# Side-chain swaps in a nanobody against a type 4 pilin

The target was the type 4 pilus major pilin of Escherichia coli.

Target sequence: TSSDYIKTLTQSGSLPADMIAGGNKAKNAWGGDVTIKATADKYGYTITSNNVPKENCVELINSLRSSSMFTKIMNTAPASVDPVTVCSNDKNNITLETNS

Starting nanobody, numbered sequentially along the chain: DVQLVESGGGVVQPGGSLRLSCVASGYTSSYFAFGWYRQAPGKEREKVAHIGLDGETYYADSAKGRFTISRDESKNTVYLQMNSLRPEDTAAYYCRALDFERLRAYWGQGTLVTVSS

Co-folded model of the target and the binder:
Amino acid sequence: TSSDYIKTLTQSGSLPADMIAGGNKAKNAWGGDVTIKATADKYGYTITSNNVPKENCVELINSLRSSSMFTKIMNTAPASVDPVTVCSNDKNNITLETNS
Amino acid sequence: DVQLVESGGGVVQPGGSLRLSCVASGYTSSYFAFGWYRQAPGKEREKVAHIGLDGETYYADSAKGRFTISRDESKNTVYLQMNSLRPEDTAAYYCRALDFERLRAYWGQGTLVTVSS
């Protein structure tokens, strides 16, 4: 379940140490960059995953809406995000912000 | 399956100290960030302290200079050292973990701290 979606965010299924320190070396299954950065208040994190195909983006957003980890998905509250609308391109850049 | 168990709460006089512990079980990854939160009766749950993926620490204004968050990765344990305790620190204290490998968040069941003379 949730492990399938971590693979979409990273090639290895786990996050490399330099990515944690703000490095930009992780790639998803489509070659897009995956980043993790602290939020301004430092109590949470922003995760980005780029170059995600439309179908995979829709599936990922649907799954992440229920994870309870995120306060924003594609800059929208999880209860309000419409996957089809936010995943409208052939390749999509996904932005997630954790609960803090 | 990850579980967080807090301990170390109790009754202490003003000016005293307590050390809270949060043991994470069912998981061995180093891709966790942890925080301590508290909720006093009739109040909203509030942030107290956070230790990030990179080990950097952050504190709410009410905790700065008195509380220290730390972790021992070998024991999968996070601590909150609370010094110079005041009656307004009385609350249930909760450990929270963010799991960046599985993209899930967890809460502990809480440990009660009472500061009273």
């Amino acid at each position: 379940t949730s492990s399938d979606y971590i693979k979409t965010l990273t090639q290895s299924g786990s996050l490399p140490a330099d990515m944690i320190a703000g490095g930009n070396k992780a790639k998803n299954a489509w070659g897009g960059d995956v980043t993790i950065k602290a939020t301004a208040d430092k109590y949470g994190y922003t995760i980005t995953s780029n170059n995600v195909p439309k179908e995979n983006c829709v599936e990922l957003i649907n799954s992440l809406r229920s994870s309870s980890m995120f306060t924003k998905i594609m800059n929208t509250a999880p209860a309000s995000v419409d996957p089809v609308t936010v995943c409208s391109n052939d390749k999509n850049n996904i932005t997630l912000e954790t609960n803090s | 399956d990850v579980q967080l168990v807090e301990s170390g709460g109790g009754v202490v006089q003003p000016g005293g100290s307590l050390r809270l512990s949060c043991v994470a079980s069912g998981y061995t990854s180093s891709y966790f960030a942890f925080g301590w939160y508290r909720q006093a009766p009739g109040k909203e749950r509030e942030k107290v302290a956070h230790i990030g993926l990179d080990g950097e620490t952050y504190y709410a204004d009410s905790a700065k200079g008195r509380f220290t968050i730390s972790r021992d990765e070998s024991k999968n344990t996070v601590y909150l050292q609370m010094n110079s305790l005041r009656p307004e620190d009385t609350a249930a204290y909760y450990c929270r973990a963010l799991d960046f490998e599985r993209l899930r968040a967890y809460w502990g069941q809480g440990t009660l701290v009472t500061v009273s003379s």

All structures were generated by modelling, and all effects on binding were predicted from them rather than measured.

## S29->F and R104->A

The binder's S29, in CDR1, had no stable target contact, while R104, in CDR3, hydrogen-bonded to target S2. With both swaps in place, predicted binding was stronger than for the starting design, and this mutant became the incumbent.

F29 also stayed clear of the target, and A104 only grazed target S67 and M69. These contacts did not explain the gain, and neither swap was tested alone.

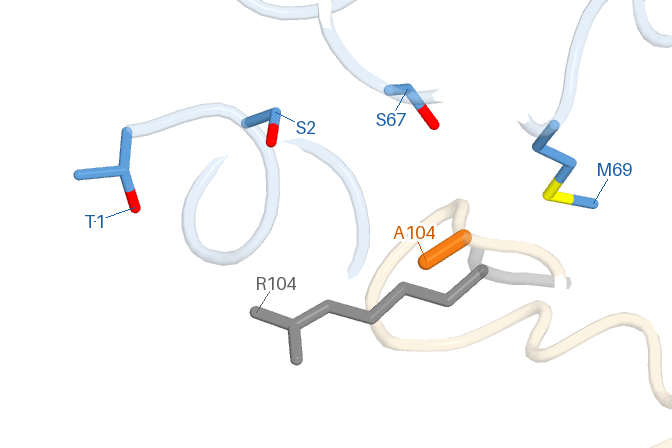
R104->A near target T1, S2, S67 and M69, with the old side chain gray, the new one orange and target residues blue. Each close-up shows one of several predicted models, with close polar atoms joined by dashes; some don't hold up in repeat predictions, and the text doesn't count them.

## R102->I

R102, in CDR3, lay in marginal contact with target S2. R102->I left the binder's predicted hold looser than the incumbent's and was dropped.

I102 only brushed target helix residue I6, and binder K47 lost target S100. The swap may have removed a polar side chain without burying its hydrophobic replacement.

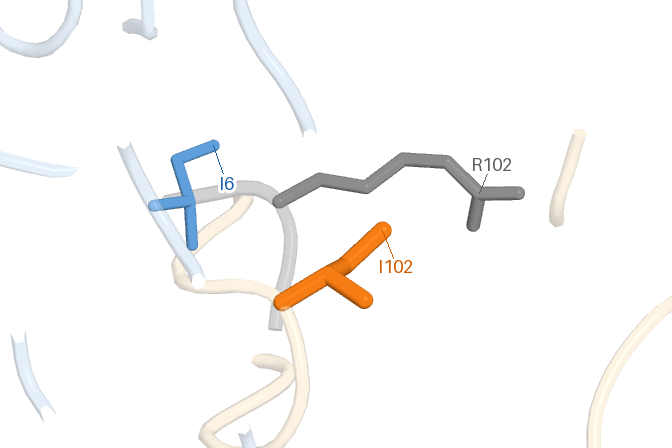
R102->I beside target I6.

## D54->W

D54, in CDR2, rested against target I20. After D54->W, computed affinity held roughly steady, and the incumbent was retained.

W54 hydrogen-bonded to the backbone of target M19 and covered I20, A21, I36 and Y45. The site evidently had room for a large ring, although the wider contact brought no net benefit.

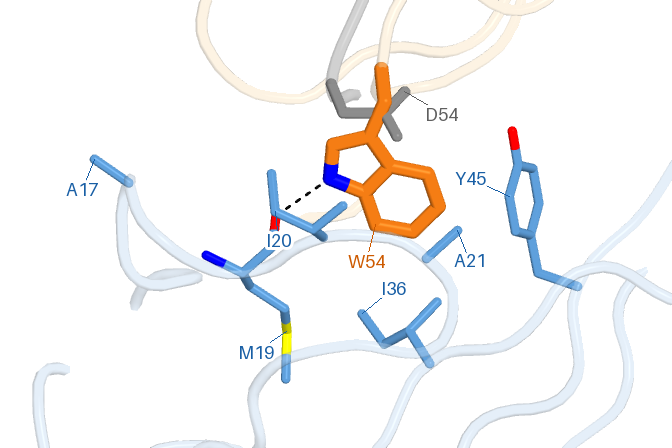
D54->W among target M19, I20, A21, I36 and Y45.

## L53->W and A104->Y

L53, in CDR2, packed against target I20, and A104 grazed target S67 and M69. Next to the incumbent, the double mutant was predicted to bind about equally well, and it was not kept.

W53 reached target I36 as well as I20, and Y104 leaned on target S67. Binder K47 traded its salt bridge with target D41 for a backbone hydrogen bond to Y43, and binder L98 left target Y45. Gains and losses may have cancelled.

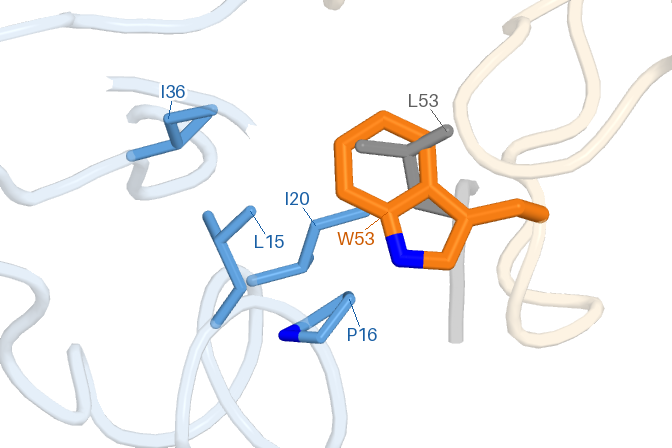
L53->W near target L15, P16, I20 and I36.

## L98->Y

L98, in CDR3, sat against target Y45, M69 and T98. With tyrosine in its place, modelled binding was weaker than for the incumbent, and the swap was discarded.

Of those partners, Y98 kept only M69, and binder K47 lost target D41 and S100. A rigid ring probably fitted this space less well than branched leucine.

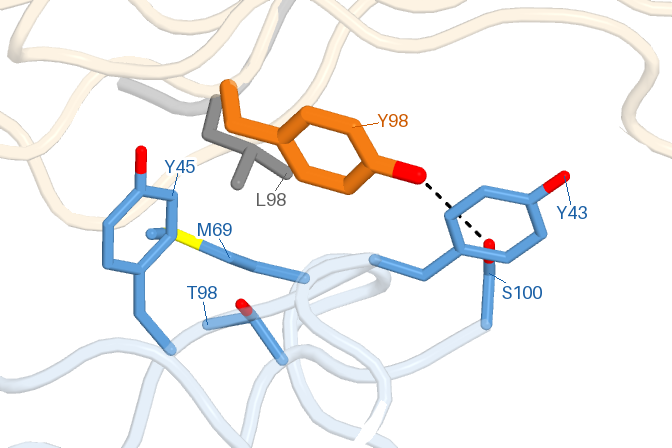
L98->Y with target Y45, M69 and T98.

## L53->V and R96->H

The binder's L53 touched target I20, and R96, in CDR3, hydrogen-bonded to target N99. Together the swaps loosened the predicted hold relative to the incumbent, which stayed in place.

V53 contacted target A17 and I20, while H96 met N99 without the hydrogen bond. Binder L103 also lost target L64. Histidine's shorter reach may have mattered, but the swaps were not separated.

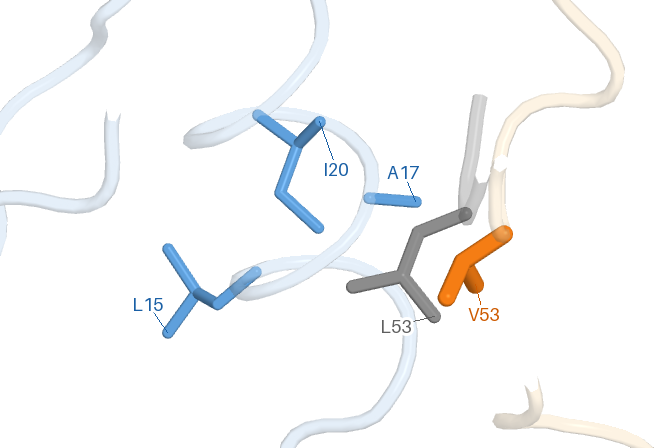
L53->V near target L15, A17 and I20.

## Y31->F and H50->F

Y31, in CDR1, lay on target S14 and L15. H50, in CDR2, packed against target Y43 and hydrogen-bonded to Y45. Predicted affinity held near the incumbent's level, and neither swap was adopted.

F31 lay along target L15, P16 and A17, and F50 against K42, Y43 and Y45. Aromatic packing plausibly offset the missing hydrogen bond and the loss of target Y45 from binder A33 and L98.

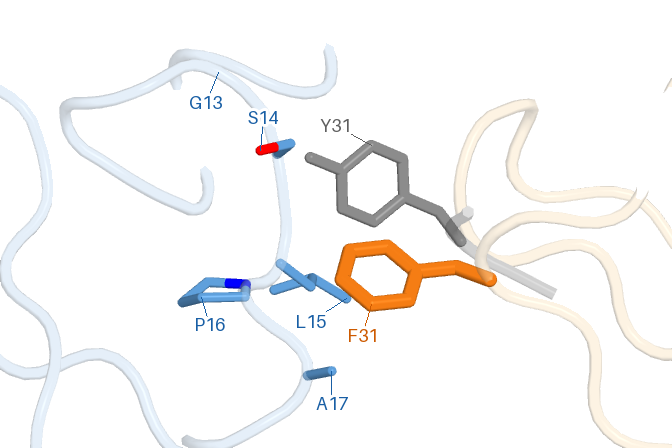
Y31->F along target S14, L15, P16 and A17.

## R96->P and D99->E

In CDR3, R96 hydrogen-bonded to target N99, and D99 skimmed target M69. Compared with the incumbent, this mutant was predicted to bind worse and was set aside.

The binder adopted a different pose, with P96 against target M69 and E99 lacking a stable partner. Proline may have reshaped the base of CDR3, although its effect was not isolated.

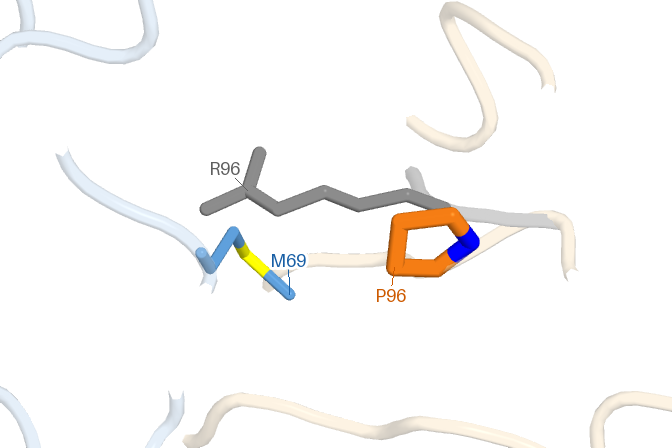
R96->P near target M69, with the old binder superposed on the new pose.

## Y31->H and D99->R

The binder's Y31 contacted target S14 and L15, and D99 lay at the edge of target M69. With both replaced, computed binding was weaker than for the incumbent, so neither swap was carried forward.

The pose shifted. H31 hydrogen-bonded to target S12 and S14 but left L15, R99 found no lasting contact, and binder K47 lost its salt bridge. The new polar bonds may have been poor compensation for hydrophobic packing on L15.

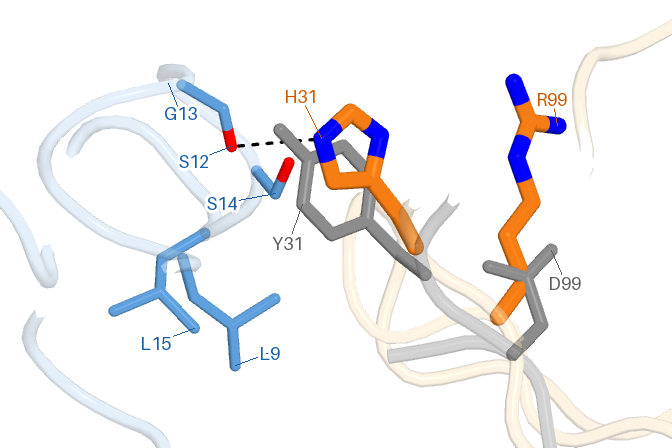
Y31->H and D99->R, with target S12, S14 and L15.

## L53->P

The binder's L53 packed against target I20. L53->P left the predicted hold far tighter than the incumbent's, and this mutant became the new incumbent.

P53 still touched I20, but the pose shifted. Binder Y31 gained target M19 and I36, and binder K47 exchanged the D41 salt bridge for a hydrogen bond to the target's Y43 backbone. Binder L98 lost target Y45, and L103 lost a backbone hydrogen bond to target S67. Because proline restricts the backbone, the gain probably came from a CDR2 shape that seated neighbouring residues better.

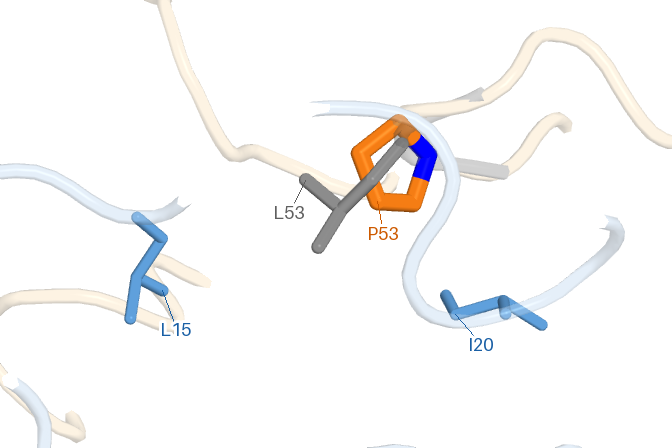
L53->P beside target L15 and I20.

## F100->W

F100, in CDR3, occupied a hydrophobic patch formed by target strand residues I36, Y45 and I47 and loop residue M69. As a result of F100->W, predicted affinity fell sharply below the incumbent's, and phenylalanine was retained.

W100 kept those partners and added target L15, I20 and T98, but binder Y31 lost L15, M19 and I36. The larger ring apparently crowded its neighbour out of a shared surface.

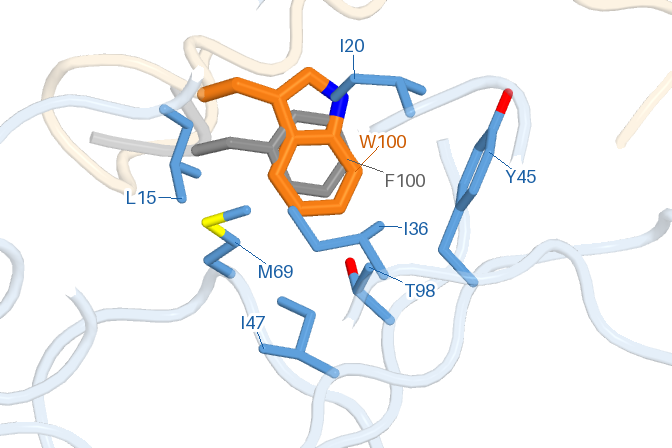
F100->W among target L15, I20, I36, Y45, I47, M69 and T98.

## Y31->K and R96->T

The binder's Y31 packed against target L15, M19 and I36 and hydrogen-bonded to the M19 backbone. R96 now only skirted target S68, M69 and T98 to S100. Next to the incumbent, this mutant was predicted to bind far worse and was dropped.

K31 only hydrogen-bonded to the target's L15 backbone, and T96 had no stable contact. Lost aromatic packing seemed the likelier cause, though neither swap was tested singly.

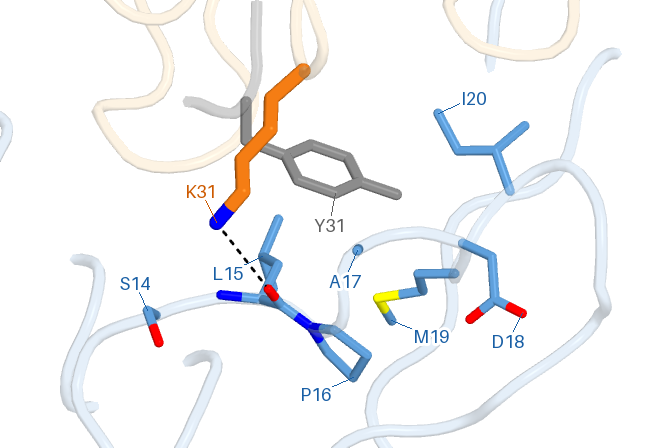
Y31->K along the target loop from S14 to I20.

## P53->L and D54->E

P53 rested on target I20. Binder D54 hydrogen-bonded to the target backbone from D18 to A21, despite the nearby negative charge of D18. With both swaps in place, modelled binding was far weaker than for the incumbent, which was kept.

L53 touched target I36 and formed a backbone hydrogen bond to Y45, while E54 merely brushed the loop. Undoing the proline could have explained much of the drop. Glutamate may also have been too long for aspartate's hydrogen bonds.

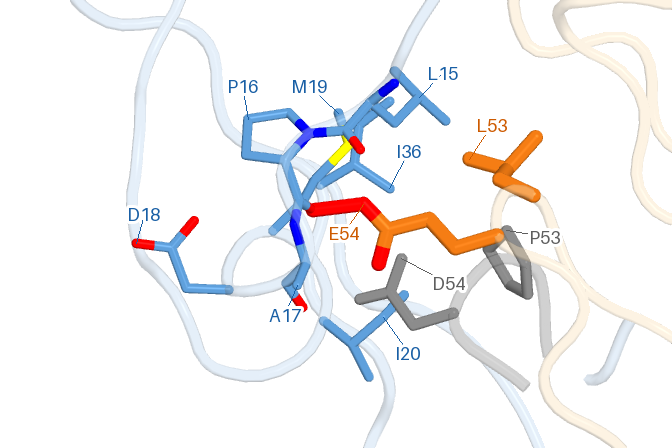
P53->L and D54->E near target D18, M19, I20 and I36.

## L98->F

The binder's L98 now contacted target M69, T98 and S100. L98->F left the predicted hold much looser than the incumbent's and was discarded.

F98 kept M69 and T98, but binder F100 lost target M69, and binder H50 and D54 lost hydrogen bonds to target Y45 and A21. Since tyrosine had also fared poorly here, ring bulk was a likelier problem than a hydroxyl group.

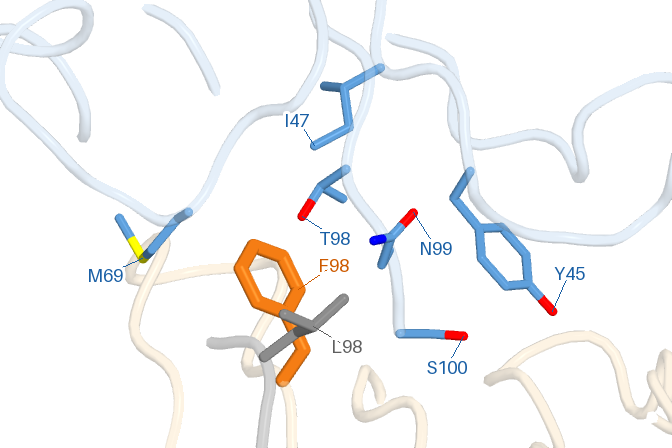
L98->F near target Y45, M69, T98 and S100.

## E101->K

E101, in CDR3, lay against target L15 and hydrogen-bonded to its backbone. Upon this charge reversal, computed affinity decreased steeply, and the incumbent stood.

K101 only grazed target S14. Binder Y31 lost target M19 and I36, and binder H50 lost its bond to target Y45. Glutamate probably anchored the target loop by accepting a backbone hydrogen bond, which a lysine side chain cannot do.

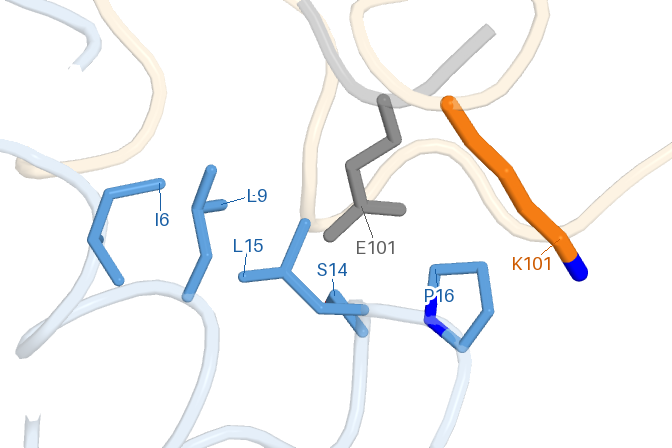
E101->K near target S14, L15 and P16.

## Y58->K and A105->L

Y58, in CDR2, packed against target K42 and Y43, and A105, in CDR3, against target M69. Relative to the incumbent, the double mutant was predicted to bind worse and was not kept.

K58 retained both partners, and L105 spread over target S68, M69 and N99. Binder K47 regained the D41 salt bridge but lost its bond to the Y43 backbone, and binder Y31 lost target M19 and I36. Repulsion from target K42 or the added bulk at 105 could have been responsible.

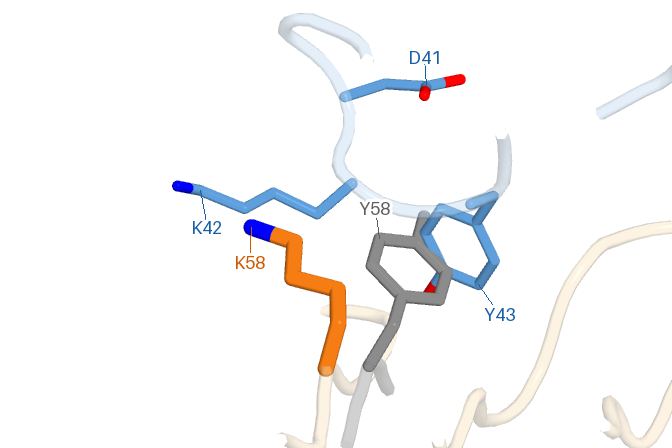
Y58->K beside target D41, K42 and Y43.

## Final design

The best design was the L53->P mutant, which also carried S29->F and R104->A. It was predicted to bind far better than the starting nanobody, with a confidently modelled interface.

Final sequence: DVQLVESGGGVVQPGGSLRLSCVASGYTFSYFAFGWYRQAPGKEREKVAHIGPDGETYYADSAKGRFTISRDESKNTVYLQMNSLRPEDTAAYYCRALDFERLAAYWGQGTLVTVSS

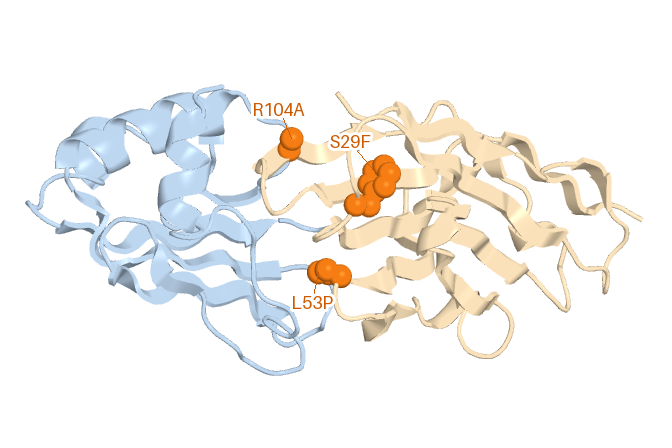
The final complex, with the target pale blue, the binder pale orange and side chains differing from the start as orange spheres.

## What the predictions favored

The predictions favored a closely fitted hydrophobic centre: binder F100 on target I36, Y45, I47 and M69, flanked by aromatic Y31 on target L15, M19 and I36 and aliphatic L98 on target M69 and T98. Binder L103 covered target L9, L64 and F70. Proline at binder position 53 gave the clearest gain, probably through loop shape.

Around this centre, acidic binder residues D54 and E101 hydrogen-bonded to the backbone of the target's L15 to A21 loop. Binder H50 bonded to target Y45, and framework K47 to the target's Y43 backbone, while the salt bridge to D41 appeared dispensable.

The swaps to avoid were rings at binder position 98, tryptophan at 100, lysine at 101 and isoleucine at 102. Lysine at 31 or 58 and replacements of R96 were also disfavored, though only in paired swaps. Broader contact did not by itself improve predicted binding, and once P53 was present, mutants that pulled binder Y31 off target I36 consistently fared worse.